The target is a dinitrogenase iron-molybdenum cofactor biosynthesis domain-containing protein from Nautiliaceae.

Target sequence: MKIAFPTNNKKTIAQHIGLSKGFLIVDTDTNEKIYLENPVMKEVQEKHIKLNGDCGEHGLGTGRVVPPMLKEAGVDAFVGREFGEGMLGNLEYVGIKTIVTDETDIDSFIKNFKI

Starting nanobody, numbered sequentially: QVQLQESGGGLVQAGGSLRLSCAASGNISSNYAVGWYRQAPGKERELVASITPADSTYYADSVKGRFTISRDNAKNTVYLQMNSLKPEDTAVYYCAAERWTKDSDGIWVGLPEYYWGQGTQVTVSS

Co-folded model of the target and the binder:
Amino acid sequence: MKIAFPTNNKKTIAQHIGLSKGFLIVDTDTNEKIYLENPVMKEVQEKHIKLNGDCGEHGLGTGRVVPPMLKEAGVDAFVGREFGEGMLGNLEYVGIKTIVTDETDIDSFIKNFKI
Amino acid sequence: QVQLQESGGGLVQAGGSLRLSCAASGNISSNYAVGWYRQAPGKERELVASITPADSTYYADSVKGRFTISRDNAKNTVYLQMNSLKPEDTAVYYCAAERWTKDSDGIWVGLPEYYWGQGTQVTVSS
């Protein structure tokens, strides 16, 4: 199972999904970890090179761009502190389960999430 | 610098099989994620299948159970076995490689180092 977390430091779950620097993806079967940059935040830093770089020409907000990206990375579930309606709907549309948590530490969440 | 060359495309009847190969001029065996993409005329390019440096695989829903991605590290080649082909699988198929590395915490991170092949045509007749 692959679980994604919004994060600014690869350690803790970011408060604001849309403004996080990236996403940590943890494979709970192998314990392999993958970090993907948030293309919206990358585009903000590279305004004059935005076209053709990372997420196509439509960086129209995290809620539209990120769910397809996570689906293509094989993500099964997305864990967040809170979800806006747009992000929630787009994650569900691509078949990614959403989980709300009060945990802040990613490793603690994974440890407590086991079967 | 890595160069990618696809082969194995062609014309096949519906229900048939093809095996695409993506041969690399450089070593892509352990630190590259490799993906197969396809683009039909008038459609957006879509990811079909991928394999990570850790050999984890992804398949688009439209090809699950019919297509298999695999890696032969000794030959520096990634394959896409395509079975039970349908006319809607008709497209130009591209392989792409993205370099990855582990950071100091053991987390795989993609580097801004991407390579694309030239593409190979797959045509599935009814």

All structures and binding effects here are computed rather than measured, and may be mistaken.

What happens when the nanobody takes Ser56 to Thr, Asp105 to Glu, Ile107 to Arg and Gly110 to Asn? Ser56, in CDR2, hydrogen-bonds to the target's Lys2. In CDR3, Asp105 pairs with target Lys11, Gly110 grazes Tyr35, and Ile107 nestles among Lys10, Leu24, Lys33, Ile34 and Tyr35. Predicted binding is much weaker, with no reliable placement on the target. Arginine may be unwelcome between lysines, though any of the mutations could contribute.

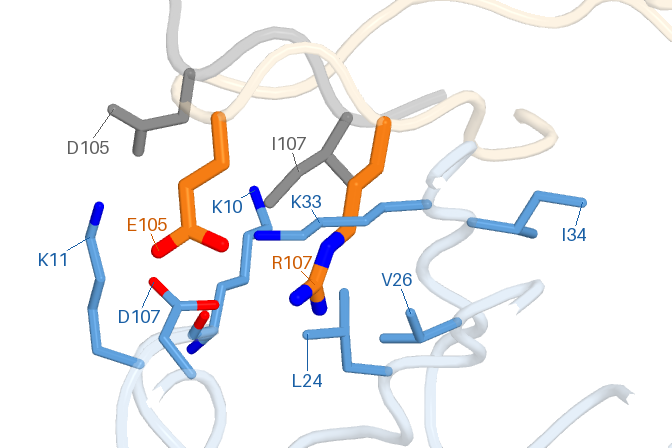
Ile107 to Arg and Asp105 to Glu, overlaid on the earlier pose near target Lys10, Lys11 and Leu24, with old side chains gray, new ones orange and target residues blue. Each close-up shows one of several predicted models, with close polar atoms joined by dashes; the discussion ignores those that don't recur across predictions.

How about Ser56 to Arg, Thr57 to Ile, Lys102 to Arg and Gly110 to Leu? Beyond Ser56's hydrogen bond, these residues only brush the target, at Lys2, Glu32 and Tyr35 respectively. The variant scores far below the starting design and finds no convincing position. One suspect is the positive charge placed beside the target's Lys2.

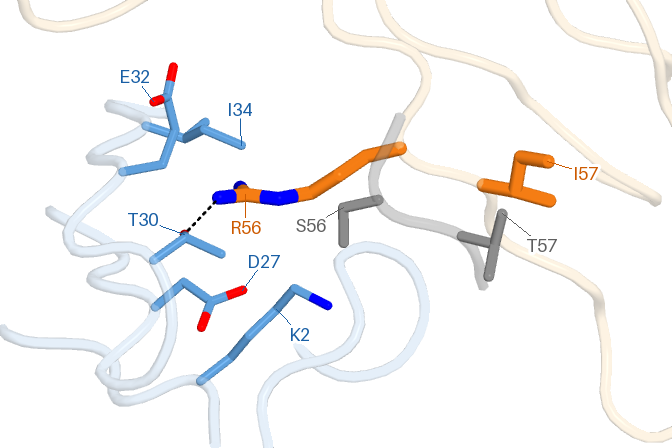
Ser56 to Arg and Thr57 to Ile, with target Lys2, Asp27 and Glu32.

What do Thr57 to Ile, Asp105 to Glu and Ile107 to Leu do together? Thr57 skims the target's Lys2, Asp105 pairs with Lys11, and Ile107 sits against Leu24 and its neighbors. The predicted effect is strongly negative, and the complex is uncertain. These swaps preserve charge, so shape or reach may matter.

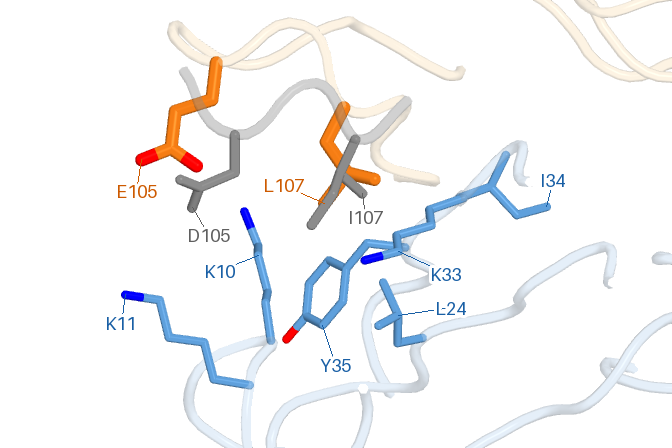
Ile107 to Leu and Asp105 to Glu, with target Lys10, Lys11 and Leu24.

What about Gly110 to Pro alone? This CDR3 glycine makes only glancing contact with the target's Tyr35. Predicted binding is improved, and the variant becomes the incumbent, the design to beat. Proline rests against target Leu36, probably adding nonpolar contact while stiffening the loop.

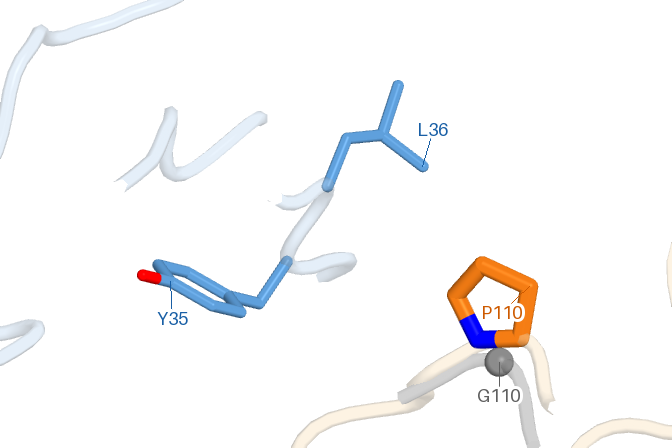
Gly110 to Pro, with target Tyr35 and Leu36.

How does Val109 to Tyr fare next door? The valine lies at the fringe of the target's Lys10 and Tyr35. Predicted binding is essentially unchanged, so valine stays. The new ring does lean on Tyr35, apparently without a net benefit.

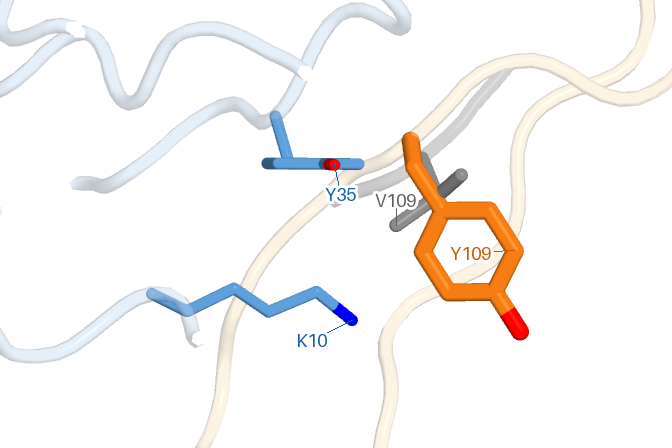
Val109 to Tyr, with target Lys10 and Tyr35.

What follows from Ser56 to Gly, Trp108 to Tyr and Pro110 to Asn? Ser56 bonds to the target's Lys2 and Pro110 meets Leu36, while Trp108 hydrogen-bonds to Glu32 and pairs its backbone with Lys33 and Tyr35. The variant comes out far behind in the prediction, without a dependable binding geometry. Losing the proline's contact, the serine's hydroxyl and the large indole ring together may be too much.

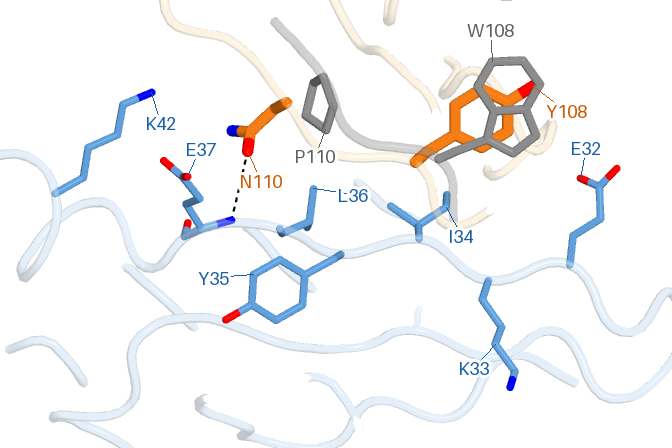
Trp108 to Tyr and Pro110 to Asn, with target Glu32 through Leu36.

What if Ala54 to Gln joins Ile107 to Tyr, Trp108 to Gln and Val109 to Asp? Ala54, in CDR2, touches the target's Glu32, and the others line the strand running through Lys33 and Tyr35. Predicted binding is sharply reduced, and no clear complex emerges. A more polar CDR3 plausibly suits this strand's nonpolar surfaces poorly.

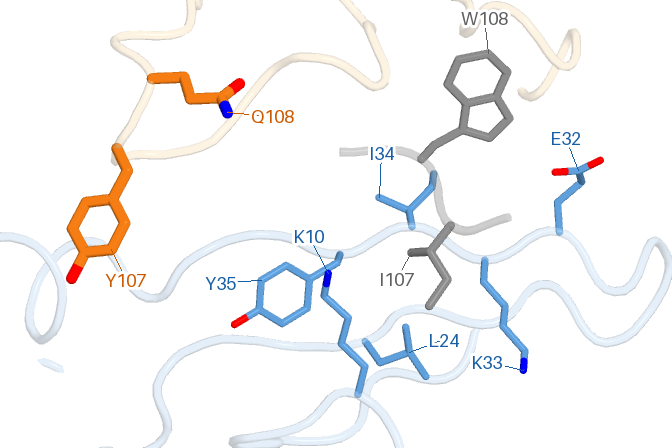
Ile107 to Tyr and Trp108 to Gln, overlaid on the earlier pose near target Leu24 and Glu32 through Tyr35.

Where do Ser56 to His, Thr57 to Arg, Tyr58 to Leu and Pro110 to Glu lead? The first two face the target's Lys2, Tyr58 lies against helical Glu72, and Pro110 against Leu36. This variant scores far below the incumbent, its position unresolved. Several contacts are disturbed at once, so the cause is unclear.

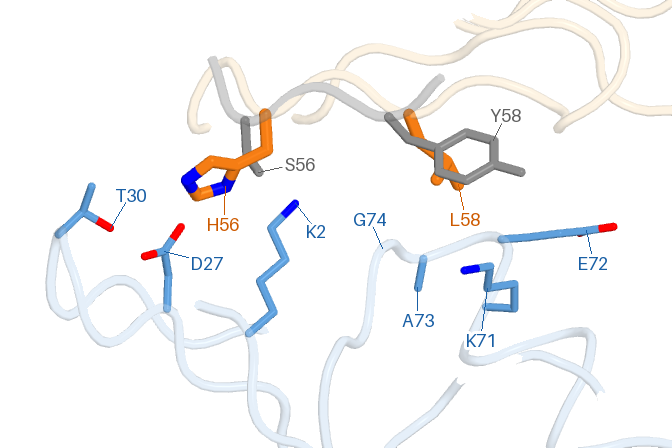
Tyr58 to Leu and Ser56 to His, with target Lys2, Asp27, Lys71 and Glu72.

And Ser56 to Asp, Tyr58 to Lys, Asp103 to Trp and Gly106 to Glu? Ser56 and Tyr58 meet the target's Lys2 and Glu72. In CDR3, Asp103 forms a salt bridge with target Lys10, and Gly106 has no lasting contact. Predicted binding is far weaker, with no trustworthy arrangement. Removing both an aromatic contact and a charge pair may contribute.

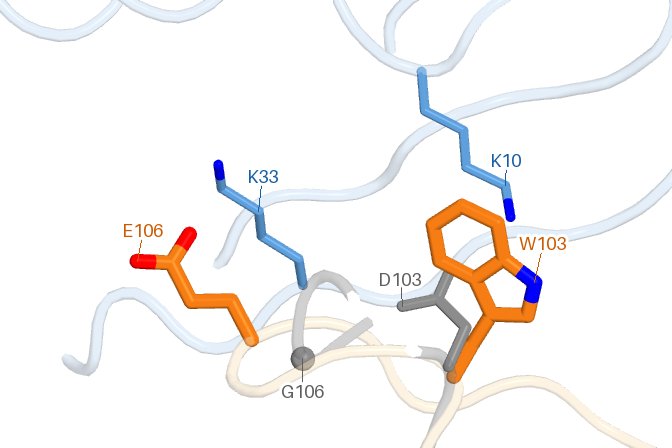
Asp103 to Trp and Gly106 to Glu, overlaid on the earlier pose near target Lys10 and Lys33.

Does Thr52 to Ser make a difference? This CDR2 threonine just reaches the target's Ile34. Predicted binding is about the same, and threonine is kept. Serine loses that faint contact, suggesting the methyl group adds little here.

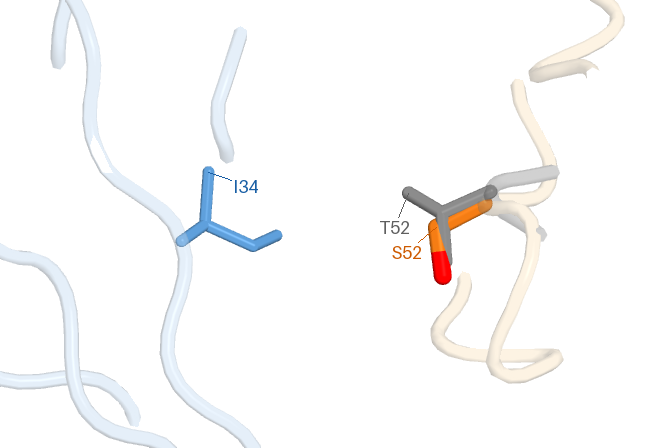
Thr52 to Ser, with target Ile34.

What does Ile107 to Ala do by itself? The isoleucine fits among the target's Lys10, Leu24, Lys33, Ile34 and Tyr35. The predicted effect is strongly negative, and the nanobody has no settled placement. This isolates Ile107 as important, probably for filling a nonpolar niche. Since the variants carrying Arg, Leu or Tyr here also fell behind, its particular shape may count too.

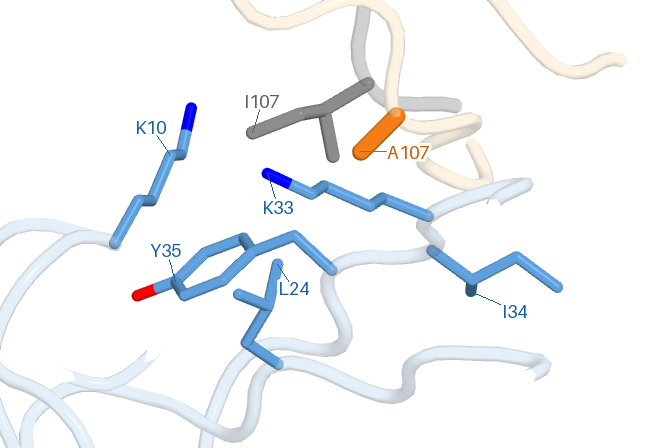
Ile107 to Ala, overlaid on the earlier pose near target Lys10, Leu24 and Tyr35.

What comes of Ala54 to Gly, Trp100 to Met, Thr101 to Tyr and Val109 to Tyr? Ala54 touches the target's Glu32. In CDR3, Trp100 rests on target Ile34, Thr101 has no regular partner, and Val109 grazes Lys10 and Tyr35. The variant comes out ahead in the prediction and becomes the incumbent.

Met100 keeps the contact with target Ile34, Tyr109 lies against Lys10 and Tyr35, and Tyr101 remains unengaged. The Gly54 backbone and Thr52 now hydrogen-bond to target Glu32, and Ser56 to Asp27. Meanwhile Asp103 loses its salt bridge, Ile107 its contact with Ile34, and Trp108 its hydrogen bond to Glu32. A closer CDR2 fit may outweigh those losses, but no single mutation can take the credit.

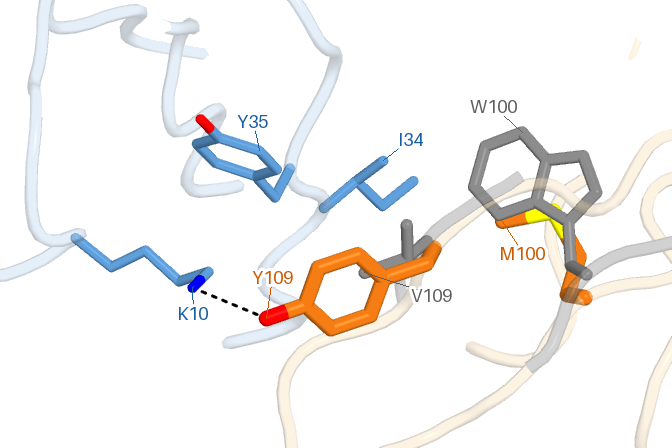
Val109 to Tyr and Trp100 to Met, with target Lys10, Ile34 and Tyr35.

How does Thr52 to Tyr play out? The threonine now hydrogen-bonds to the target's Glu32 and also touches Ile34. Predicted binding is greatly reduced. Tyrosine still meets Ile34, but Met100 no longer does, and although Trp108 regains its bond to Glu32, those from positions 52 and 54 disappear. Given that serine was tolerated earlier, the ring is probably too bulky.

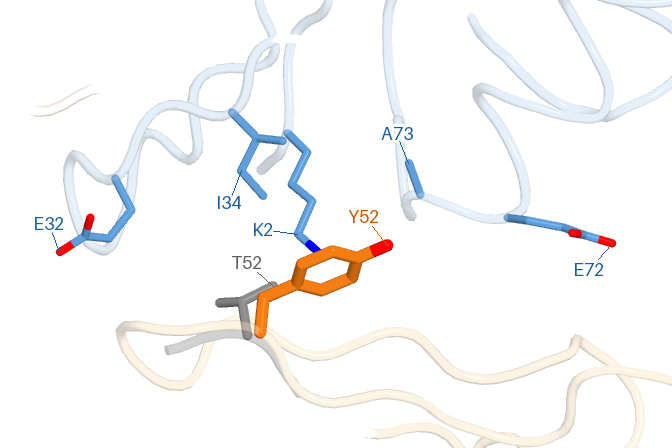
Thr52 to Tyr, with target Glu32 and Ile34.

What about Pro53 to Ala, Ser56 to Asp, Thr57 to Val and Gly106 to Met? Pro53 and Gly106 skim the target's Glu32 and Lys33, Ser56 bonds to Lys2 and Asp27, and Thr57's backbone bonds to Lys2. The variant scores far below the incumbent. Ala53 and Val57 lose contact, while Met106 stays marginal. Asp56 touches Lys2 without the hydrogen bonds and sits near negatively charged Asp27, so repulsion and lost bonds are likely contributors.

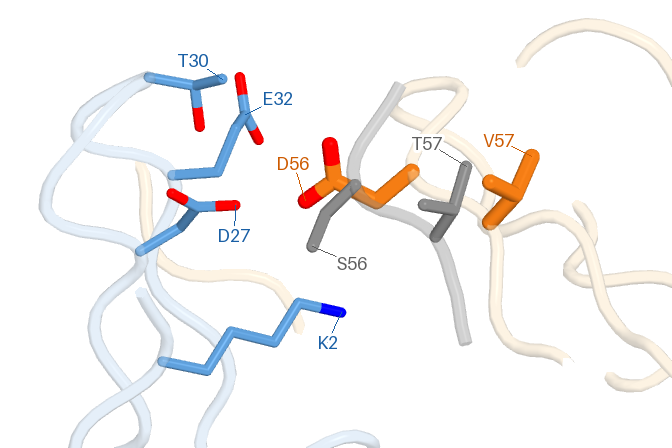
Ser56 to Asp and Thr57 to Val, with target Lys2, Asp27 and Glu32.

What is the effect of Ile28 to Asp, Ser29 to Leu and Asp55 to Arg? The first two, in CDR1, make no sustained target contact, and Asp55, in CDR2, only brushes the target's Glu32. Predicted binding is stronger, and all three are kept. Contacts are unchanged and do not explain the gain, though a positive charge may suit this acidic neighborhood.

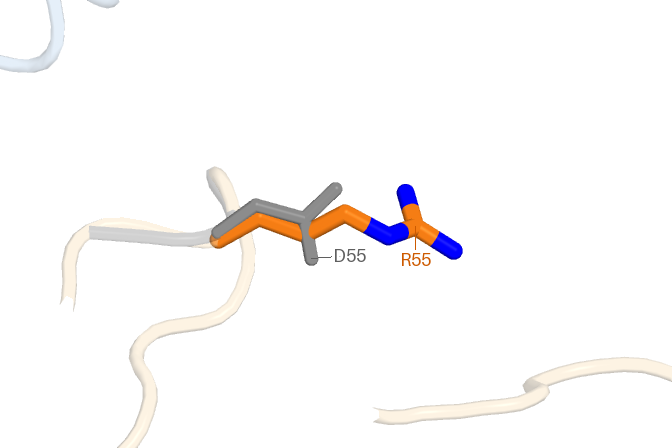
Asp55 to Arg, with no target residue close enough to be drawn.

That variant is the overall best, with a confidently modelled interface and predicted binding far stronger than at the start. It carries Asp28, Leu29, Gly54, Arg55, Met100, Tyr101, Tyr109 and Pro110.

Final sequence: QVQLQESGGGLVQAGGSLRLSCAASGNDLSNYAVGWYRQAPGKERELVASITPGRSTYYADSVKGRFTISRDNAKNTVYLQMNSLKPEDTAVYYCAAERMYKDSDGIWYPLPEYYWGQGTQVTVSS

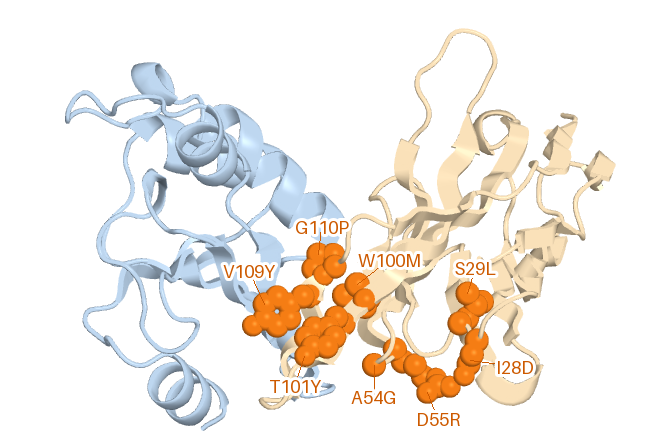
The final complex, with the target pale blue, the nanobody pale orange and side chains that differ from the start as orange spheres.

Against this target, the predictions favor a CDR3 that runs along the strand from Lys33 to Leu36, with Trp108 pairing backbone to backbone. The best-supported side chains are Ile107, beside target Leu24, and Pro110, against target Leu36. Nonpolar Met100 covers target Ile34, while position 109 accepts valine or tyrosine.

In CDR2, they favor small hydrogen-bonding residues: Thr52 and Gly54 facing the target's Glu32, and Ser56 and Thr57 facing Lys2, with Ser56 also reaching Asp27. Tyr58 and framework Leu47 rest on target Glu72, and framework Asp61 pairs with target Lys71, despite the like charge of the nanobody's Lys64 nearby.

The clearest things to avoid are shrinking Ile107 and putting a bulky ring at position 52. Replacing Ser56, especially with an acid, or changing Tyr58 or Trp108 also looks unfavorable in the predictions, though those mutations were only tested alongside others.